Designing a nanobody against a heavy metal-associated domain protein

A lysine projects from a strand of the target, a heavy metal-associated domain protein from Prevotellaceae, into a cluster of acidic, polar and hydrophobic side chains on a 121-residue nanobody. All structures and binding effects described here are computed rather than measured, and may be mistaken.

Target sequence: MKKMVLALAALLCMGAANAKTVKTTFEVNGNCENMCKPTIEKAAQRVPGVVSAKWNVKTHQLSLVYNDTQTSPEKVQKAIAAKGYDAGKVRATDAAYNSLHKCCQYKRK

Starting nanobody: QVQLVESGGGLVQPGGSLRLSCAASGFNFDKIGINWVRQPPGKGLEWVSDISSGDMPLTYVDSVEGRFTIIRDNDKKMVYLQMTSLKTEDTAVYYCAKDERVGDEITFDHEGQGTQVTVSS

Backbone model:
């Protein structure tokens, strides 16, 4: 445990000048502020390397700030999709989508 | 040439307030997002906040949300960071940086000298 943490810390230190915090946006389907937004944002924020994730219910756009040596938009999209929300090009499984509260079950395309 | 000049830093006590300024020139300010980043002593750069040119929501790193406010003035080509309820962990050199699109990503490297914020520790 400590040796693996030390190795990760050493890699981050050695790459500190090359590590980049970058931004992107991608679509995340959802339909409500009070249930979808917190779930989507928490799923994204829990991915190691994510600095900020904010989802706009009107535009369906997620604004992502992340460390590009620790994570990627695809990893974040997979984490959101695991909660039942289609994200970018990652489609949530039917099981995950159907497990959403009914008020959160947006119309899928 | 692109220039971003930070000012307004200083020494404050915990719980205090400061307003940082970022004066911009040499690019199409009205159409470019601006970020605040900071470098705490002995640490790497941390993204703090951004303000886009469009309808995107203002975003903040969790540790400053509710305490810091980013403000944009297109007429004066200025961005501000209004900081309140300052904590010792907010001690850092603060920089502003413009968005730059590189492929599918947006980068935001700082170019100015920064402004020092020291919260009494």
């Amino acid at each position: 445990m400590k040796k693996m943490v030390l190795a990760l810390a050493a890699l981050l230190c050695m790459g500190a000048a090359n590590a980049k915090t970058v931004k992107t946006t991608f679509e995340v389907n959802g339909n409500c502020e009070n249930m979808c937004k917190p779930t989507i944002e928490k799923a994204a924020q829990r991915v190691p390397g994510v600095v900020s994730a904010k989802w706009n219910v009107k535009t369906h756009q997620l604004s992502l700030v992340y460390n590009d040596t620790q994570t990627s938009p695809e990893k974040v999209q997979k984490a959101i999709a695991a909660k039942g929300y289609d994200a970018g090009k990652v489609r949530a499984t039917d099981a995950a989508y159907n497990s959403l509260h009914k008020c959160c079950q947006y119309k899928r395309k | 040439q692109v220039q971003l000049v930070e000012s307004g830093g200083g020494l404050v006590q915990p719980g205090g307030s400061l307003r940082l300024s970022c004066a911009a020139s040499g690019f199409n300010f009205d159409k470019i997002g601006i970020n605040w980043v900071r470098q705490p002593p002995g640490k790497g750069l941390e993204w703090v906040s951004d303000i886009s040119s469009g309808d995107m929501p203002l975003t903040y790193v969790d540790s400053v949300e509710g305490r810091f406010t980013i403000i944009r003035d297109n007429d004066k080509k200025m961005v501000y960071l209004q900081m309140t309820s300052l904590k010792t962990e907010d001690t850092a050199v603060y920089y502003c940086a413009k968005d730059e699109r590189v492929g599918d990503e947006i980068t935001f490297d700082h170019e100015g000298q920064g402004t020092q914020v020291t919260v009494s520790s």

Numbering runs sequentially along each chain, without an antibody scheme. The lysine is target K23, which forms salt bridges with binder D50 and D99 and a hydrogen bond with binder N35, while binder I106 and F108 lie against it. Each step makes one or more substitutions in the baseline, the best binder so far.

Step 1 is I106L. The isoleucine rests against target K23, and their backbones share a hydrogen bond. The variant's predicted grip on the target loosens greatly, and no reliable bound arrangement emerges. Since leucine is equally large and similarly hydrophobic, shape probably matters: isoleucine branches next to the backbone, which favors the extended conformation used in strand pairing.

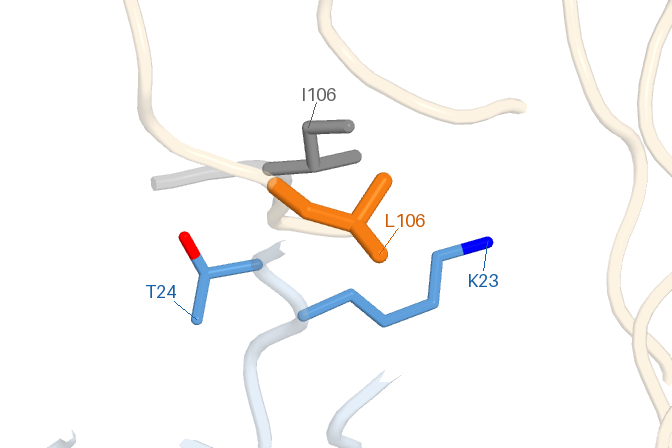
I106L is overlaid on the baseline pose, with the old side chain gray, the new one orange, and target K23 and T24 blue. These views use one predicted model apiece and draw its polar contacts as dashes; the text follows the consensus of the predictions, so the two can differ.

Step 2 combines D50S, I106V and F108L. All three original residues touch target K23, and F108 also meets target T21 and V22. The predicted consequence is weakened binding, with the binder's placement uncertain. The loss is smaller than with I106L alone, perhaps because valine keeps isoleucine's branching, though its effect is not isolated.

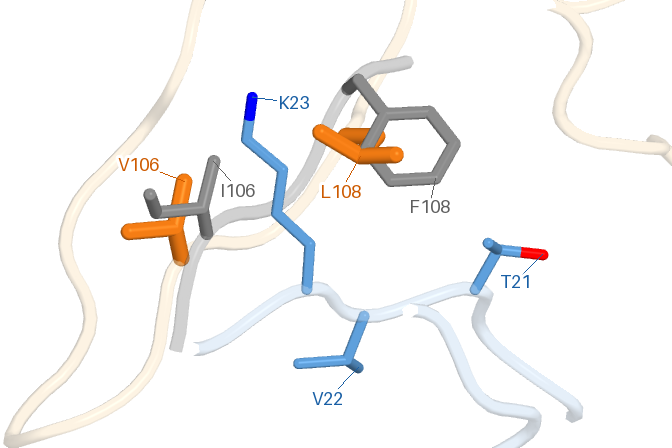
F108L and I106V are shown with target T21, V22 and K23.

Step 3 makes P57D, L58K and V102R. Binder P57 only grazes target N56 and S63, and the other two have no lasting contact. Swapped into the baseline, the trio boosts predicted binding. None of the new residues touches the target consistently, so the contacts leave the gain unexplained. All three are carried forward.

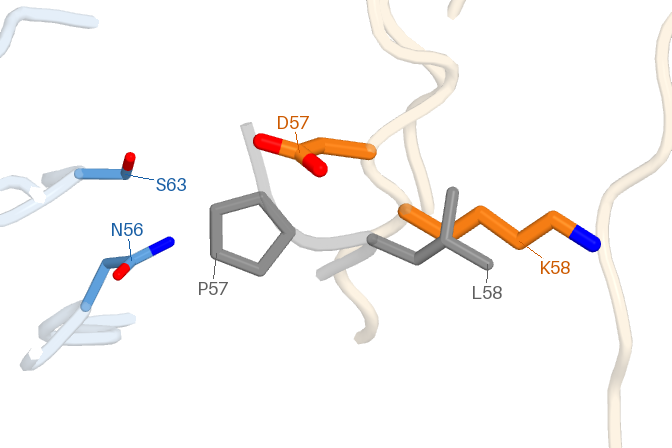
P57D and L58K are shown with target N56 and S63.

Step 4 makes D99S, T107V and F108Y. D99 pairs with target K23, T107 brushes target V22, and F108 lies along target T21 to K23. Modelled recognition of the target is far poorer than in the baseline. The new contacts cannot be assigned, but losing a salt bridge and adding a hydroxyl to a packed ring could both contribute.

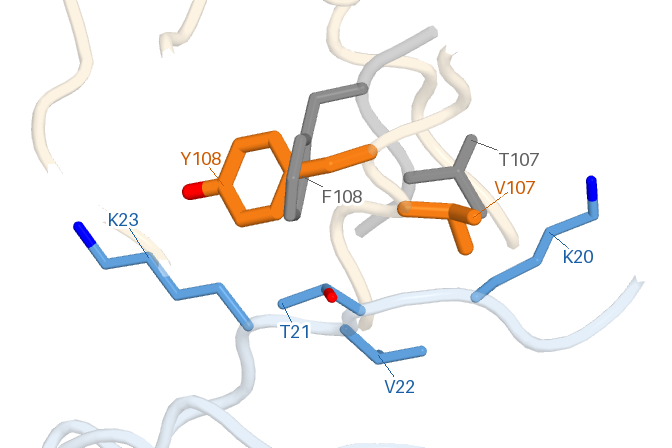
F108Y and T107V appear with target K20, T21, V22 and K23.

Step 5 makes T59I, D99I and E105D. Binder T59 leans on target K54, and D99 pairs with target K23. E105 touches target V22 and hydrogen-bonds to target Y66, close to the negative charge of target D68. Predicted binding deteriorates sharply, leaving no dependable pose. Replacing an acid beside the lysine with a hydrocarbon is one plausible cause.

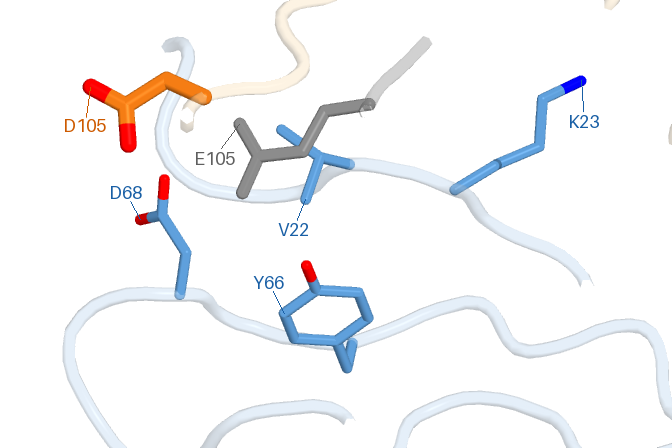
E105D is overlaid on the baseline pose with target V22, K23, Y66 and D68.

Step 6 makes D50W, E105F and I106Q, where the old residues contact target K23, V22 and Y66. Compared with the baseline, this binder shows a large loss of predicted affinity and cannot be placed with confidence. Tryptophan may crowd the lysine while removing its charge partner, and glutamine may pack less well than isoleucine.

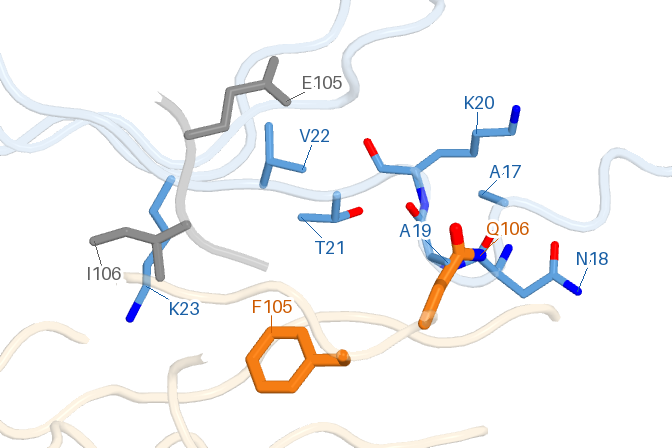
E105F and I106Q are overlaid on the baseline pose beside target A17 to K23.

Step 7 makes N35F, T59A and D104R. N35 hydrogen-bonds to target K23, binder T59 touches target K54, and D104 has a backbone hydrogen bond with target T24. The modelled grip loosens greatly, and the bound geometry is unresolved. Phenylalanine cannot accept asparagine's hydrogen bond, which makes N35F a suspect, although the other two may share the blame.

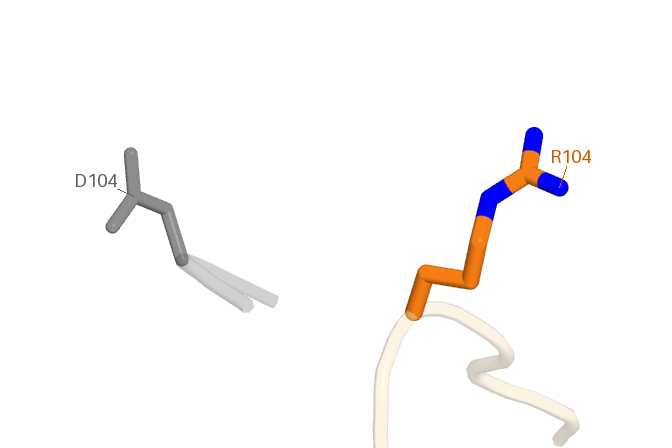
D104R is overlaid on the baseline pose, with no target residue near enough to draw.

Step 8 makes T59D, I106Y and T107L, at positions touching target K54, K23 and, lightly, V22. The computed consequence is much weaker binding, without a trustworthy pose. Given step 1, a bulky tyrosine at binder position 106 could be enough to explain it, so little can be concluded about the other two.

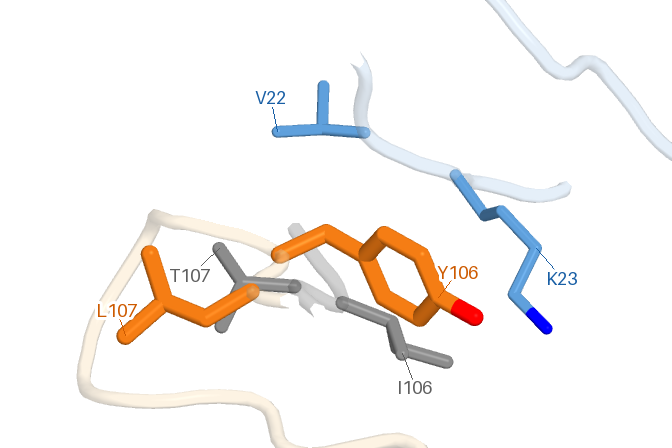
I106Y and T107L are overlaid on the baseline pose with target V22 and K23.

Step 9 makes D99Y, D104E and E105R. D99 pairs with target K23, D104 bonds to target T24, and E105 meets target V22 and Y66. Introduced into the baseline, these substitutions severely impair predicted binding, and no clear complex forms. Arginine might suit the nearby target D68, but any such benefit seems outweighed, possibly by the loss of the D99 salt bridge.

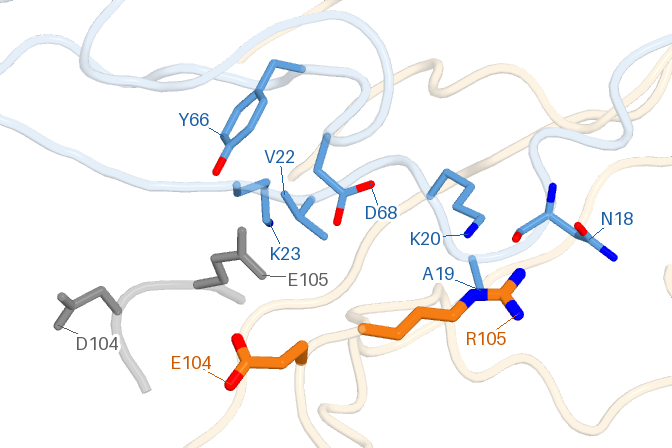
E105R and D104E are overlaid on the baseline pose with target residues including V22, K23, Y66 and D68.

Step 10 is F108Y alone, changing the ring that lies across target T21, V22 and K23. Predicted recognition is far poorer than in the baseline, and the binder has no settled position. Tyrosine adds only a hydroxyl, so this spot probably lacks either room or a hydrogen-bond partner for it. This substitution could by itself account for step 4.

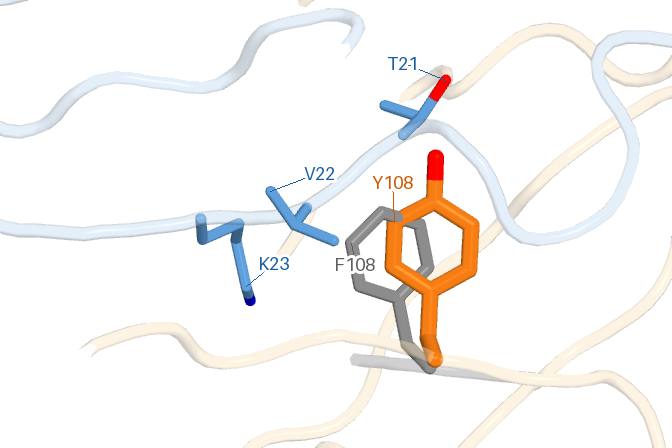
F108Y is overlaid on the baseline pose with target T21, V22 and K23.

Step 11 makes N35Y, D50G and I106L, all at residues that contact target K23. Computed binding deteriorates steeply, with no reliable contacts to inspect. I106L is already damaging alone, and exchanging the lysine's polar partners for a large ring and a glycine does not rescue it.

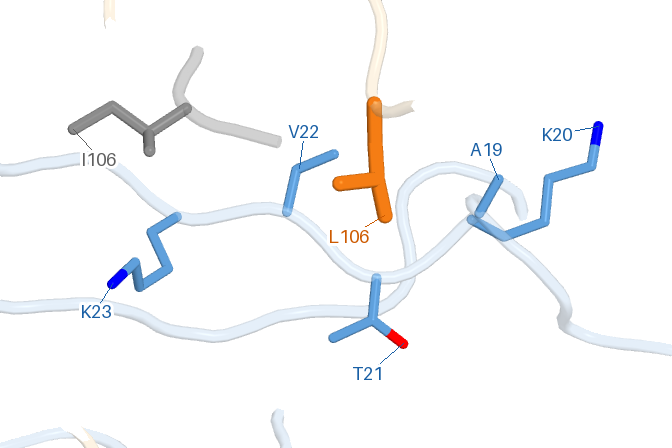
I106L is overlaid on the baseline pose beside target A19 to K23.

Step 12 makes N35D, E105F and I106Y. N35 and I106 engage target K23, while E105 meets target V22 and Y66. Relative to the baseline, the variant shows a large drop in expected affinity, and its pose is uncertain. Another acid near a lysine sounds attractive, but it could repel binder D50 and D99, and the tyrosine may disturb the backbone pairing.

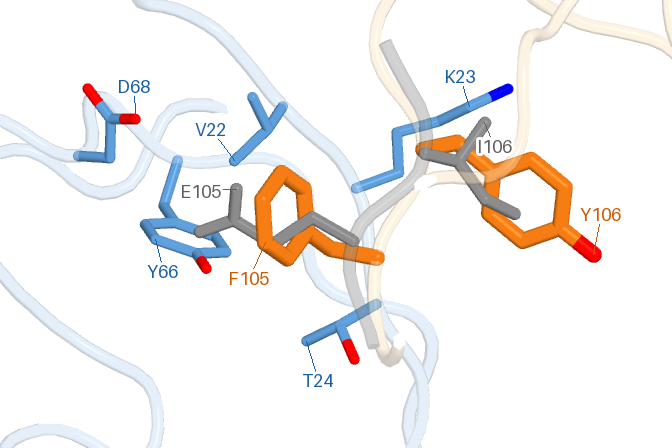
E105F and I106Y are overlaid on the baseline pose with target V22 to T24, Y66 and D68.

Step 13 makes N35W, D50A and I106E, at residues that give target K23 hydrogen bonding, charge pairing and packing. The predicted grip loosens drastically, and no convincing arrangement is found. Glutamate at position 106 apparently cannot stand in for the acid removed from position 50, though the bulky tryptophan clouds that reading.

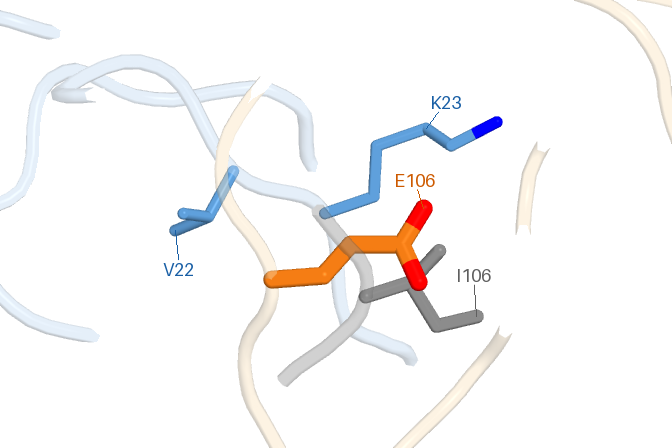
I106E is overlaid on the baseline pose with target V22 and K23.

Step 14 is D104E alone, at the residue with a backbone hydrogen bond to target T24. The predicted consequence is roughly preserved binding. Glutamate keeps both the bond and the charge, and a backbone contact presumably depends little on side-chain length. The baseline remains the design from step 3.

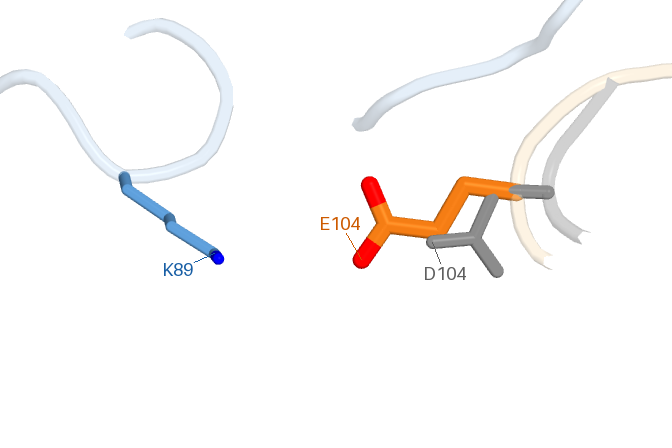
D104E is shown with target K89.

Step 15 makes N35D, I106Y and D109F. The first two positions contact target K23, whereas D109 has no persistent partner on the target. Placed in the baseline, the set strongly impairs modelled binding and leaves the pose undetermined. It shares N35D and I106Y with step 12, which points to one or both without separating them.

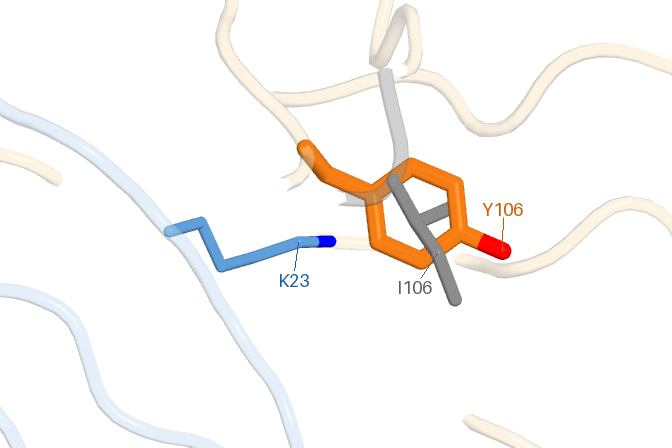
I106Y is shown with target K23.

Step 16 is E105I. The glutamate lies against target V22 and hydrogen-bonds to target Y66, with target D68 nearby. Predicted recognition is improved over the baseline. Isoleucine keeps the V22 contact and sheds both the hydrogen bond and the like-charge pairing, so relief of repulsion and a better hydrophobic match probably outweigh the lost bond. Phenylalanine and arginine also remove the acid, but appear only alongside changes to the lysine's partners, which may mask any benefit. E105I is carried forward.

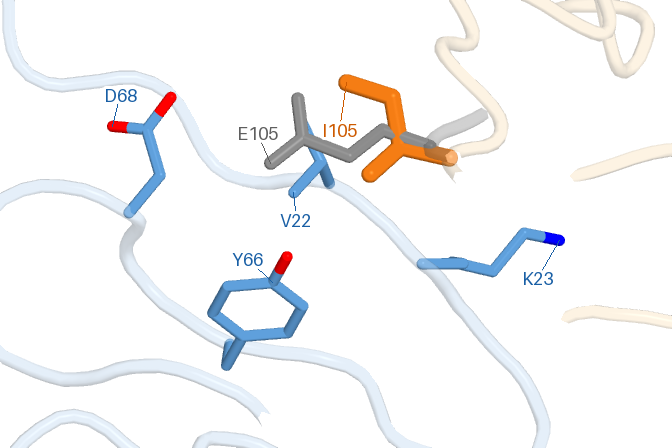
E105I is shown with target V22, K23, Y66 and D68.

Step 17 makes D50Y, D99Q and F108A. Both aspartates pair with target K23, and the phenylalanine covers target T21 to K23. Expected binding deteriorates severely, with no credible bound structure. The likely reason is that the lysine loses its acidic partners and part of its hydrophobic cover at once.

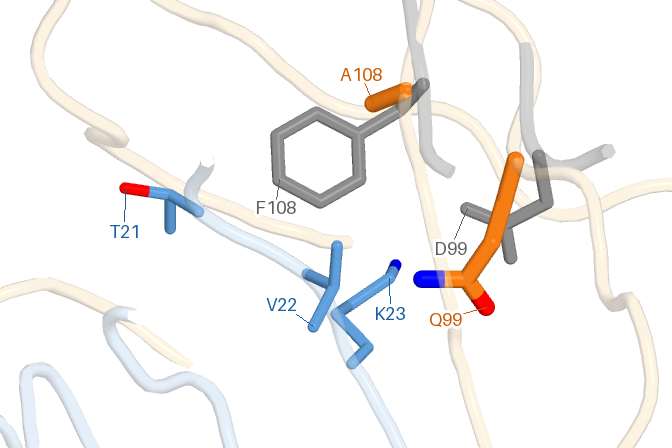
F108A and D99Q are overlaid on the baseline pose with target T21, V22 and K23.

Step 18 makes T59D, E100P and D104E. Binder T59 rests on target K54, E100 has no stable contact, and D104 bonds to target T24. Compared with the baseline, this binder shows a large gain in predicted affinity, and all three substitutions are kept. D59 hydrogen-bonds to target S52 and lies against it and target K54, P100 presses on target K23, and E104 retains the backbone bond.

The pose also shifts. Binder D50 gains a salt bridge to target K54, and binder D57 gains one to target K37 while approaching the like charge of target E41. Binder F108 leaves target T21. Aspartate at 59 may suit this lysine-rich surface, which would put the loss in step 8 down to its companions, and proline may stiffen the loop. Neither is tested alone, and D104E by itself changes little, so the credit belongs to the set.

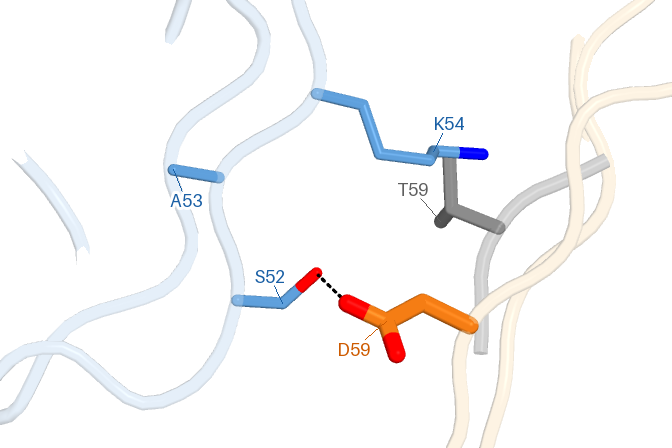
T59D is shown with target S52, A53 and K54.

The best design overall comes from step 18 and carries P57D, L58K, T59D, E100P, V102R, D104E and E105I. It is predicted to bind far better than the start, with a confidently modelled interface.

Final nanobody: QVQLVESGGGLVQPGGSLRLSCAASGFNFDKIGINWVRQPPGKGLEWVSDISSGDMDKDYVDSVEGRFTIIRDNDKKMVYLQMTSLKTEDTAVYYCAKDPRRGEIITFDHEGQGTQVTVSS

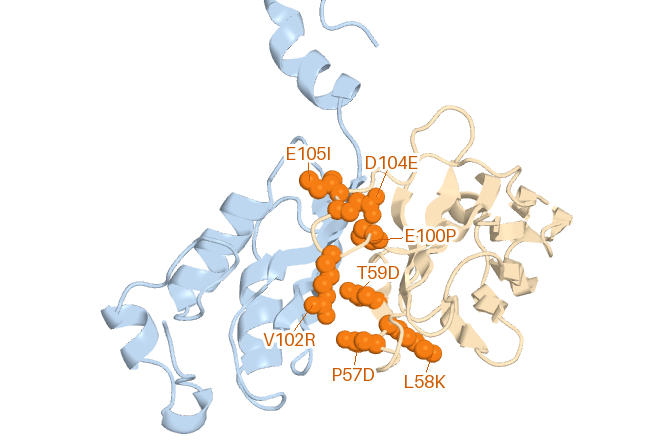
The whole final complex shows the target in pale blue, the binder in pale orange, and side chains that differ from the start as orange spheres.

The predictions favor a binder that surrounds target K23 with aspartates at 50 and 99, asparagine at 35, isoleucine at 106 and phenylalanine at 108, joined in the best design by proline at 100. Along the same target strand, they favor backbone hydrogen bonds from binder 103, 104 and 106 to target T25, T24 and K23. Either acid serves at binder 104, while isoleucine is preferred to glutamate at 105, beside target V22 and D68. Elsewhere in the best model, binder W47 covers target V51, S52 and V65, and acids at binder 50, 57 and 59 meet target K54, K37 and S52.

The predictions argue against even small changes such as leucine at binder 106 or tyrosine at 108. They also disfavor every variant that replaces binder N35, D50 or D99, although those positions are only ever changed together with others. The favored route is to keep the lysine's existing partners and adjust charge and packing around them.